Design review of a nanobody against a ParB-like nuclease domain-containing protein

The target, a ParB-like nuclease domain-containing protein: MAERKINTEIWLKNPRHSNYPAAADYLDLLLPRSRVQKIVAELKKEKTVLKKAKDILRASQLPLLPPENIHVKENIAKVKSGKKLSPVLLVRSERLIIADGYHRVCSIYYLSEDFDIPCRITDNR

The starting nanobody: QVQLVESGGGLVQTGGSLRLSCAASGRTFSEYNMGWFRQAPGKEREFVSSILAANGLTFYANSVKGRFTISRDNAKNTVYLQMNSLKAEDTAVYYCAADRNLGGLFNVPEEYDYWGQGTQVTVSS

Predicted complex (target, then binder):
């Protein structure tokens, strides 16, 4: 059977190297540095899985940013111009943390709330 | 600047098929994202389908997924909408539209710069 696949017209297969420091910078606001370092190392090892944009937003309890947000517009423009987006980095905690890719999730939601977003996910431990 | 002319509308029975065409004139058709919208009497114009210029990605309203197929032929400056398994709810005037706004949403009529005059599709039970 054909398995569900990353839409490579929209997405890179793996997160860009630069996404991990960005995730670490954000997680430093929430968690002690030693835990952040462990989480980021685990994210680098995780397989990429598919999650729907609407489910990520609902699980994180974060608002859908408006389409006028400059970063949301930039991501939509990337898709419309044929450039690719980097997979999203997620951390399971009391609620889902979007460690990197919040604007990308919002942008894809505007394309379709049901679209699959390639993600790497690990636990907050 | 581009001018758009739709054709292929008509009367069809439920379960039938129609193929709409949208012929474009003017320069740079290949640079435009193309969309189909429809408007039933007393209702707002709603998104049906779109196809991106850069990578050929296609998008569909949930109400038409699996039944309608958008395509484009840049050599003929034409975009098509193949409409299968037609339902009474598909009765509307169908409009072709063109958009070069990379940062704008592709399913919002206000983001499209150029519009055709429309072609009537009537689905009878």
């Amino acid at each position: 059977m054909a398995e569900r696949k990353i839409n490579t017209e929209i997405w890179l297969k793996n997160p860009r190297h630069s996404n991990y420091p960005a995730a670490a910078d954000y997680l430093d606001l929430l968690l002690p540095r030693s835990r952040v370092q462990k989480i980021v190392a685990e994210l680098k090892k995780e397989k990429t899985v598919l999650k729907k944009a609407k489910d990520i937003l609902r699980a994180s309890q974060l608002p859908l940013l408006p389409p006028e947000n400059i970063h949301v517009k930039e991501n939509i423009a990337k898709v419309k111009s044929g450039k690719k987006l980097s997979p999203v980095l997620l951390v399971r905690s009391e609620r889902l943390i979007i460690a990197d890719g919040y604007h990308r999730v919002c942008s894809i939601y505007y394309l379709s709330e049901d679209f699959d977003i390639p993600c790497r996910i690990t636990d907050n431990r | 600047q581009v001018q758009l002319v739709e054709s292929g509308g008509g009367l069809v029975q439920t379960g039938g098929s129609l193929r709409l065409s949208c012929a474009a004139s003017g320069r740079t058709f290949s640079e435009y994202n193309m969309g189909w919208f429809r408007q039933a009497p007393g209702k707002e114009r709603e998104f049906v389908s779109s196809i991106l210029a850069a990578n050929g990605l296609t998008f569909y309203a949930n109400s038409v997924k699996g039944r309608f197929t958008i395509s484009r032929d840049n050599a003929k400056n034409t975009v098509y909408l193949q409409m299968n398994s037609l339902k009474a709810e598909d009765t509307a005037v169908y409009y072709c539209a063109a958009d070069r706004n990379l940062g704008g949403l592709f399913n919002v009529p206000e983001e499209y710069d150029y519009w055709g005059q429309g072609t009537q599709v009537t689905v009878s039970s």

The site spans a helical stretch of the target from Lys73 to Ser81, the helical residues Tyr110 and Leu111, and loop residues including Glu9, Ile10, Pro67 and Phe115. The starting nanobody engages it through CDR2 and CDR3. Numbering is sequential along each chain and follows no antibody scheme. All structures are modeled, and every effect on binding is a computed estimate that has not been tested experimentally. Each round is compared with the reference, the best design up to that point.

Round 1, N55R + F106Y, scores far below the starting design. In the reference, binder Asn55 hydrogen-bonds to the backbone of target Val79, and binder Phe106 rests against target Leu111. The variant has no reliable modeled pose, so the effect of the long, charged arginine cannot be separated from that of the added hydroxyl.

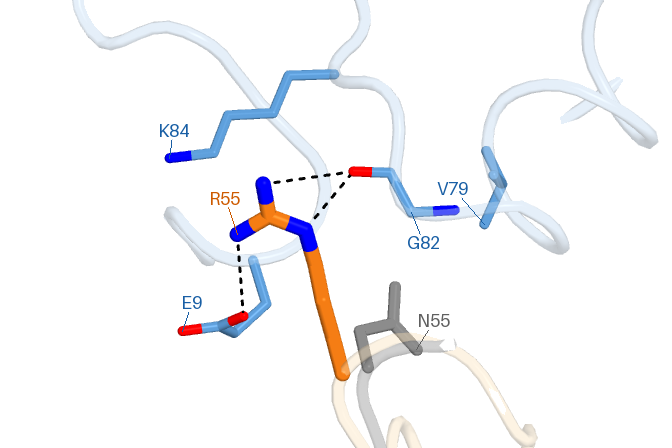
N55R, with the old side chain in gray, the new one in orange, and target Glu9, Val79, Gly82 and Lys84 in blue. In every panel, a dashed line is a polar contact in that particular model; the text counts only contacts that most of the models share.

In round 2, A54L + F59H also ranks far worse. Binder Ala54 originally touches target Ser81, while Phe59 lies against target Leu111 and Phe115. The variant cannot be placed with confidence. Extra bulk at 54 and a more polar ring on a hydrophobic patch are both plausible causes.

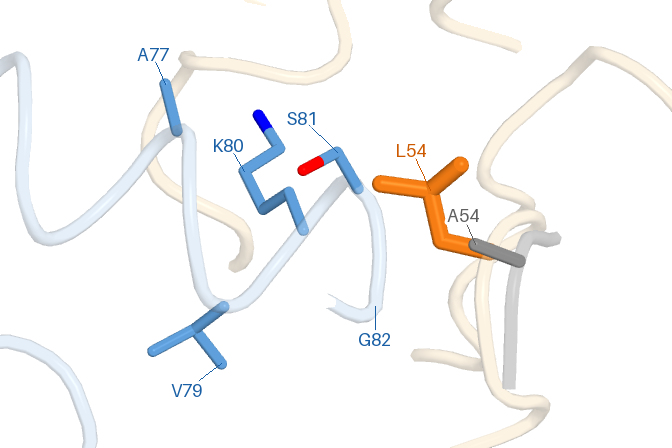
A54L, laid onto the earlier design's pose, near target Val79, Lys80 and Ser81.

Round 3 makes A54G alone and scores below the reference. Glycine removes the methyl group that meets target Ser81 and makes the loop more flexible. Either could matter, but the pose is too uncertain to tell.

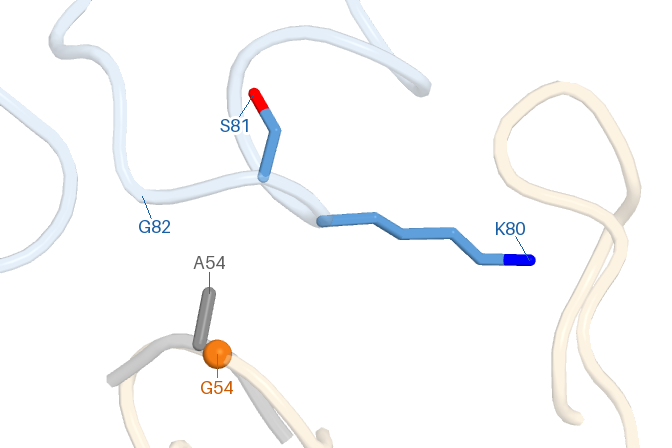
A54G beside target Lys80, Ser81 and Gly82.

With F59Y + N101Y, round 4 ranks far worse. One mutation adds a hydroxyl to the ring facing target Leu111 and Phe115. The other enlarges a residue whose backbone hydrogen-bonds to target Lys80. No dependable pose emerges to show which is responsible, and the starting design remains the reference.

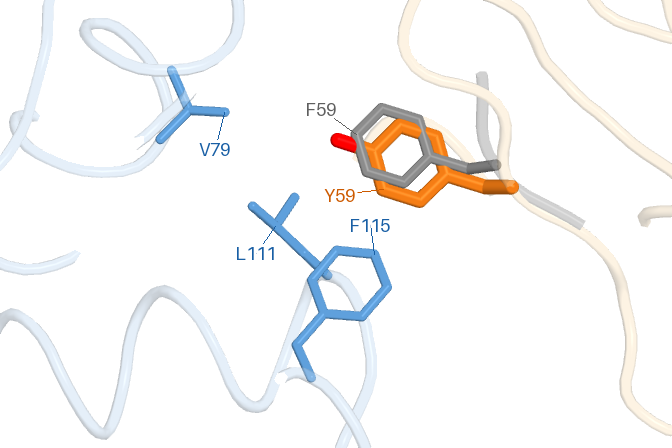
F59Y with target Val79, Leu111 and Phe115.

Round 5, L52F + A53S, scores far above the starting design and becomes the reference. Binder Leu52 contacts target Val79 and Lys80, whereas Phe52 contacts Lys80 and Leu111. Ser53 only grazes Lys80, where Ala53 has no stable contact. The larger ring may usefully bridge the lysine's hydrocarbon stem and the hydrophobic patch, although neither mutation is tested alone.

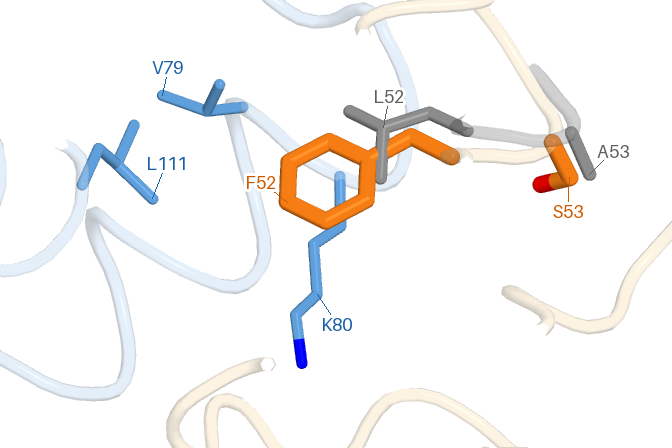
L52F + A53S with target Val79, Lys80 and Leu111.

L57Q + L105Q, in round 6, ranks far worse than this new reference. Binder Leu57 normally covers target Ile10, and Leu105 sits against target Pro67 and Tyr110. The variant has no trustworthy pose. Polar amides probably suit these nonpolar surfaces poorly, at one position or both.

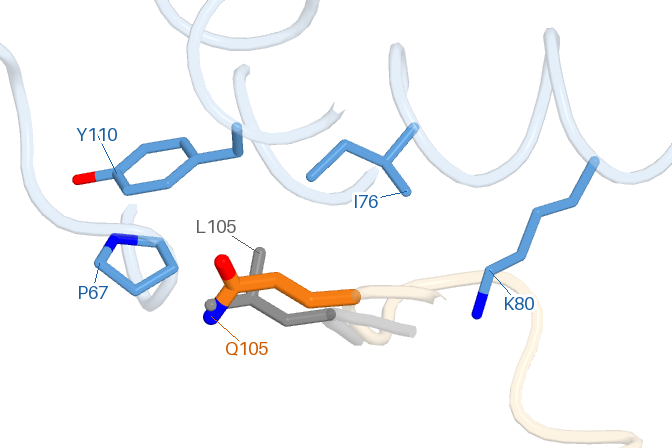
L105Q among target Pro67, Ile76, Lys80 and Tyr110.

Round 7 brings F59I + N101D, which scores below the reference. Binder Ile59 keeps the contact with target Leu111 but no longer reaches Phe115. In the reference, binder Asn101 hydrogen-bonds to the backbone of target Ala77 and lies against Ala77 and Lys80, while Asp101 merely brushes Lys80. Nearby, the backbone bond to Lys80 shifts from binder Gly104 to Gly103 and Leu105, Leu105 leaves target Tyr110, and Leu57 picks up target Phe115. These rearrangements apparently do not make up for the losses.

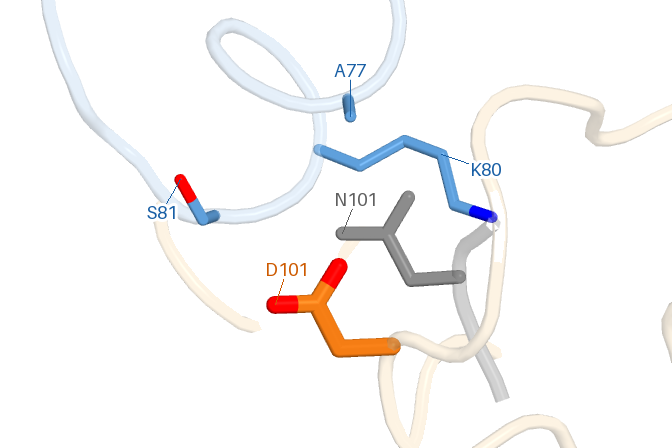
N101D beside target Ala77, Lys80 and Ser81.

In round 8, G104R ranks far worse. Like the glycine, Arg104 bonds to target Lys80 through its backbone, and its side chain adds no contact. Binder Phe52 loses target Leu111, while Asn55 gains target Gly82. A bulky positive residue near the lysine may disturb the surrounding fit, though the contacts only partly explain so large a drop.

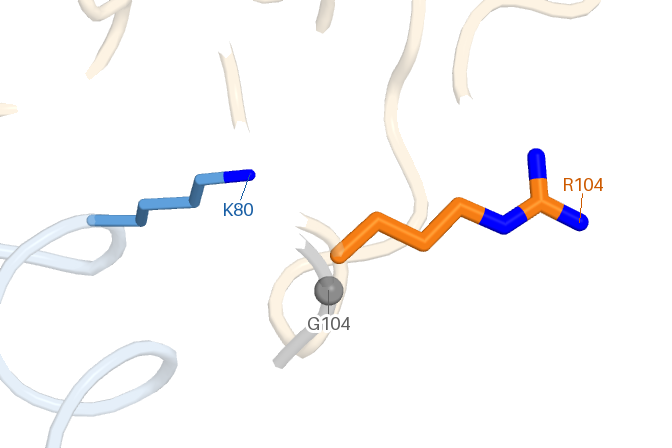
G104R next to target Lys80.

Round 9, D99G, scores far below the reference. Binder Asp99 forms a salt bridge with target Lys80, and Gly99 makes no lasting contact. Binder Phe52 again loses target Leu111. A new backbone bond from binder Leu105 to Lys80 and a contact from Asn55 to target Gly82 do not compensate, which suggests that the lysine needs its charged partner.

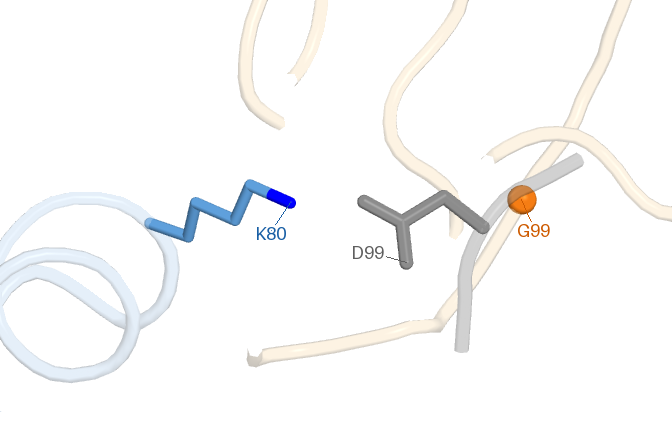
D99G next to target Lys80.

Round 10 repeats A54G, now alongside Phe52 and Ser53, and it ranks better and is carried forward. The alanine's contact with target Ser81 gives way to a hydrogen bond between the backbones of Gly54 and target Lys80. Glycine may let the loop approach more closely or adopt angles that alanine disfavors. Since the same mutation ranks worse in round 3, its benefit evidently depends on one or both of the neighboring mutations.

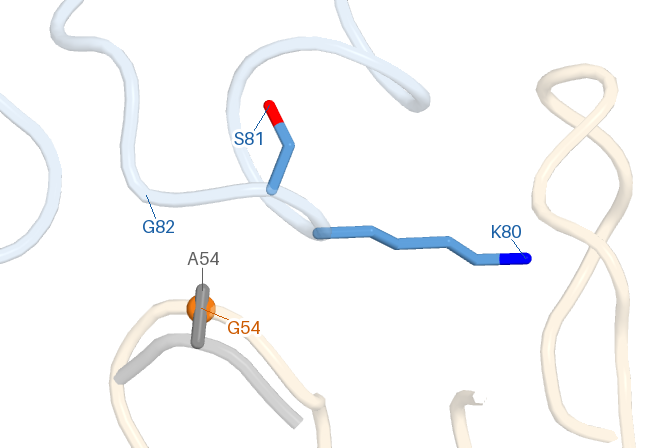
A54G with target Lys80, Ser81 and Gly82.

G103S scores below the updated reference in round 11. Binder Gly103 skims target Lys73, Ile76 and Ala77, whereas Ser103 settles against Lys73. Binder Asn55, Leu57 and Leu102 gain contacts, but Asn101 loses its hydrogen bond to target Ala77 and its packing against Ala77 and Lys80. Even a small side chain here seems to shift CDR3 unfavorably.

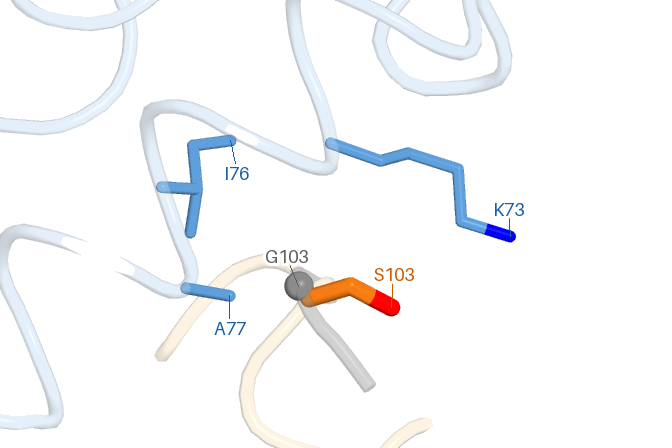
G103S facing target Lys73, Ile76 and Ala77.

Round 12 introduces G54L and ranks far worse. Leucine touches target Ser81, as alanine does, but gives up the backbone hydrogen bond to Lys80. In this version of the loop, close backbone approach appears to be worth more than side-chain contact.

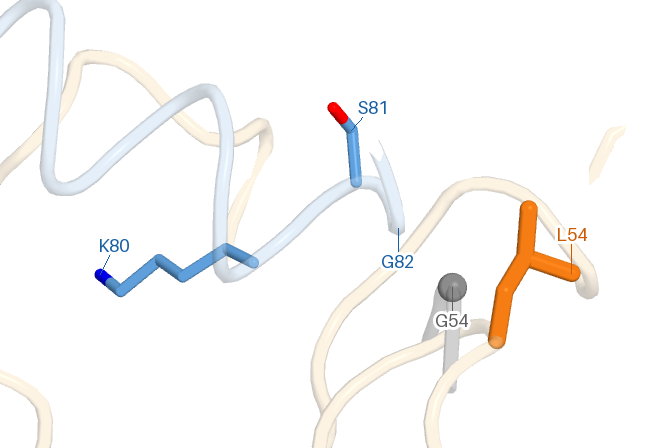
G54L beside target Lys80, Ser81 and Gly82.

In round 13, N101E + L105W scores far below the reference. Glutamate replaces the amide that bonds to the backbone of target Ala77, and tryptophan replaces the leucine fitted against target Pro67 and Tyr110. A lost hydrogen-bond donor or an oversized ring could be responsible, but without a reliable pose both remain conjecture.

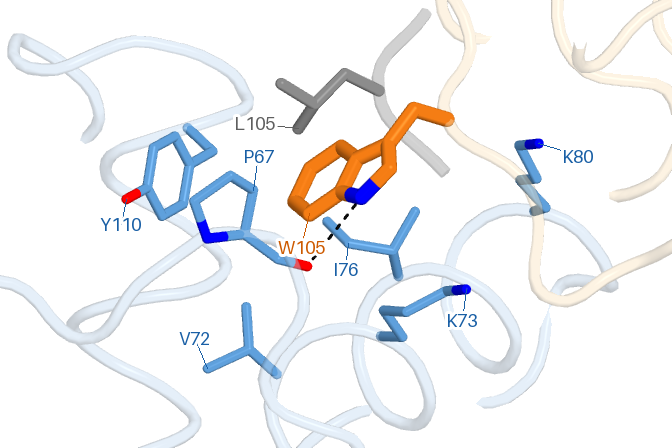
L105W among target Pro67, Val72, Lys73, Ile76, Lys80 and Tyr110.

Round 14, N55G, ranks about level with the reference and is not kept. Binder Asn55 contacts target Glu9 and bonds to the backbone of Val79, while Gly55 only brushes Glu9 and Gly82. A new backbone-to-backbone bond between binder Ser53 and target Lys80 may offset the loss.

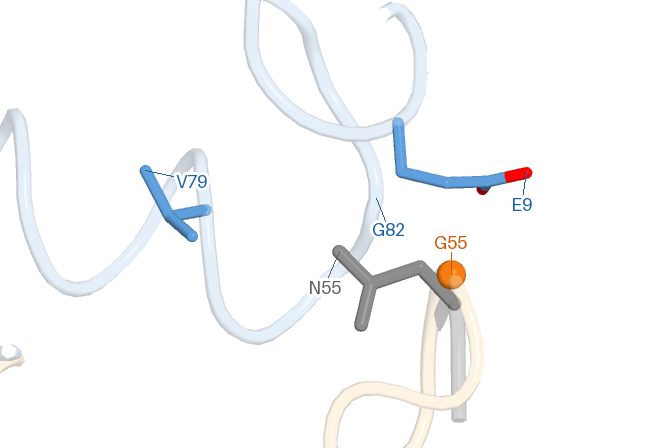
N55G near target Glu9, Val79 and Gly82.

With S53F + N55K, round 15 scores about the same as the reference, which stays in place. Phe53 trades the serine's hydrogen bond to the backbone of target Lys80 for contact with Ser81. Lys55 loses the bond to target Val79 but lies against Glu9 and Gly82. The new packing may balance the lost bonds, or the mutations may have opposing effects.

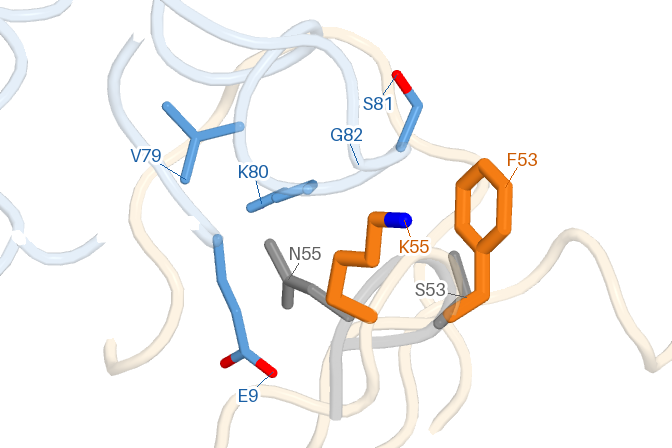
S53F + N55K with target Glu9, Val79, Lys80, Ser81 and Gly82.

The best design is that of round 10, carrying L52F + A53S + A54G. It ranks far better than the start, and its interface is predicted with confidence.

Its sequence: QVQLVESGGGLVQTGGSLRLSCAASGRTFSEYNMGWFRQAPGKEREFVSSIFSGNGLTFYANSVKGRFTISRDNAKNTVYLQMNSLKAEDTAVYYCAADRNLGGLFNVPEEYDYWGQGTQVTVSS

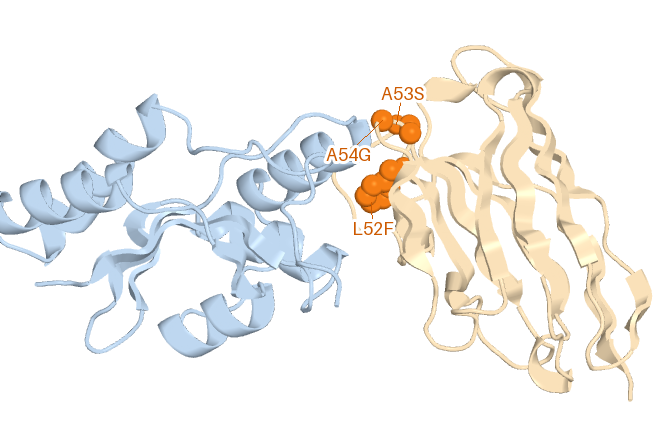
The whole final complex, with the target in pale blue, the binder in pale orange and the side chains that differ from the start as orange spheres.

The predictions favor a binder that surrounds target Lys80. Binder Asp99 supplies the negative charge, Ser53, Gly54 and Gly104 supply hydrogen bonds, and Asn33, Phe52 and Asn101 pack around the lysine, with the amide at 101 also well placed beside target Ala77. An aromatic residue at 52 is favored together with serine at 53, and glycine at 54 helps once that pair is present. Around this center, the preferred side chains are hydrophobic: Phe59 on target Leu111 and Phe115, Phe106 on Leu111, Leu105 on Pro67 and Tyr110, and Leu57 on Ile10. The evidence for these four, and for Asn101, comes from paired mutations.

The models argue against removing the acid at 99, placing a bulky residue at 54, adding side chains at 103 or 104, and making the hydrophobic contacts more polar. Position 55, and possibly 53, appears to leave the most room for variation.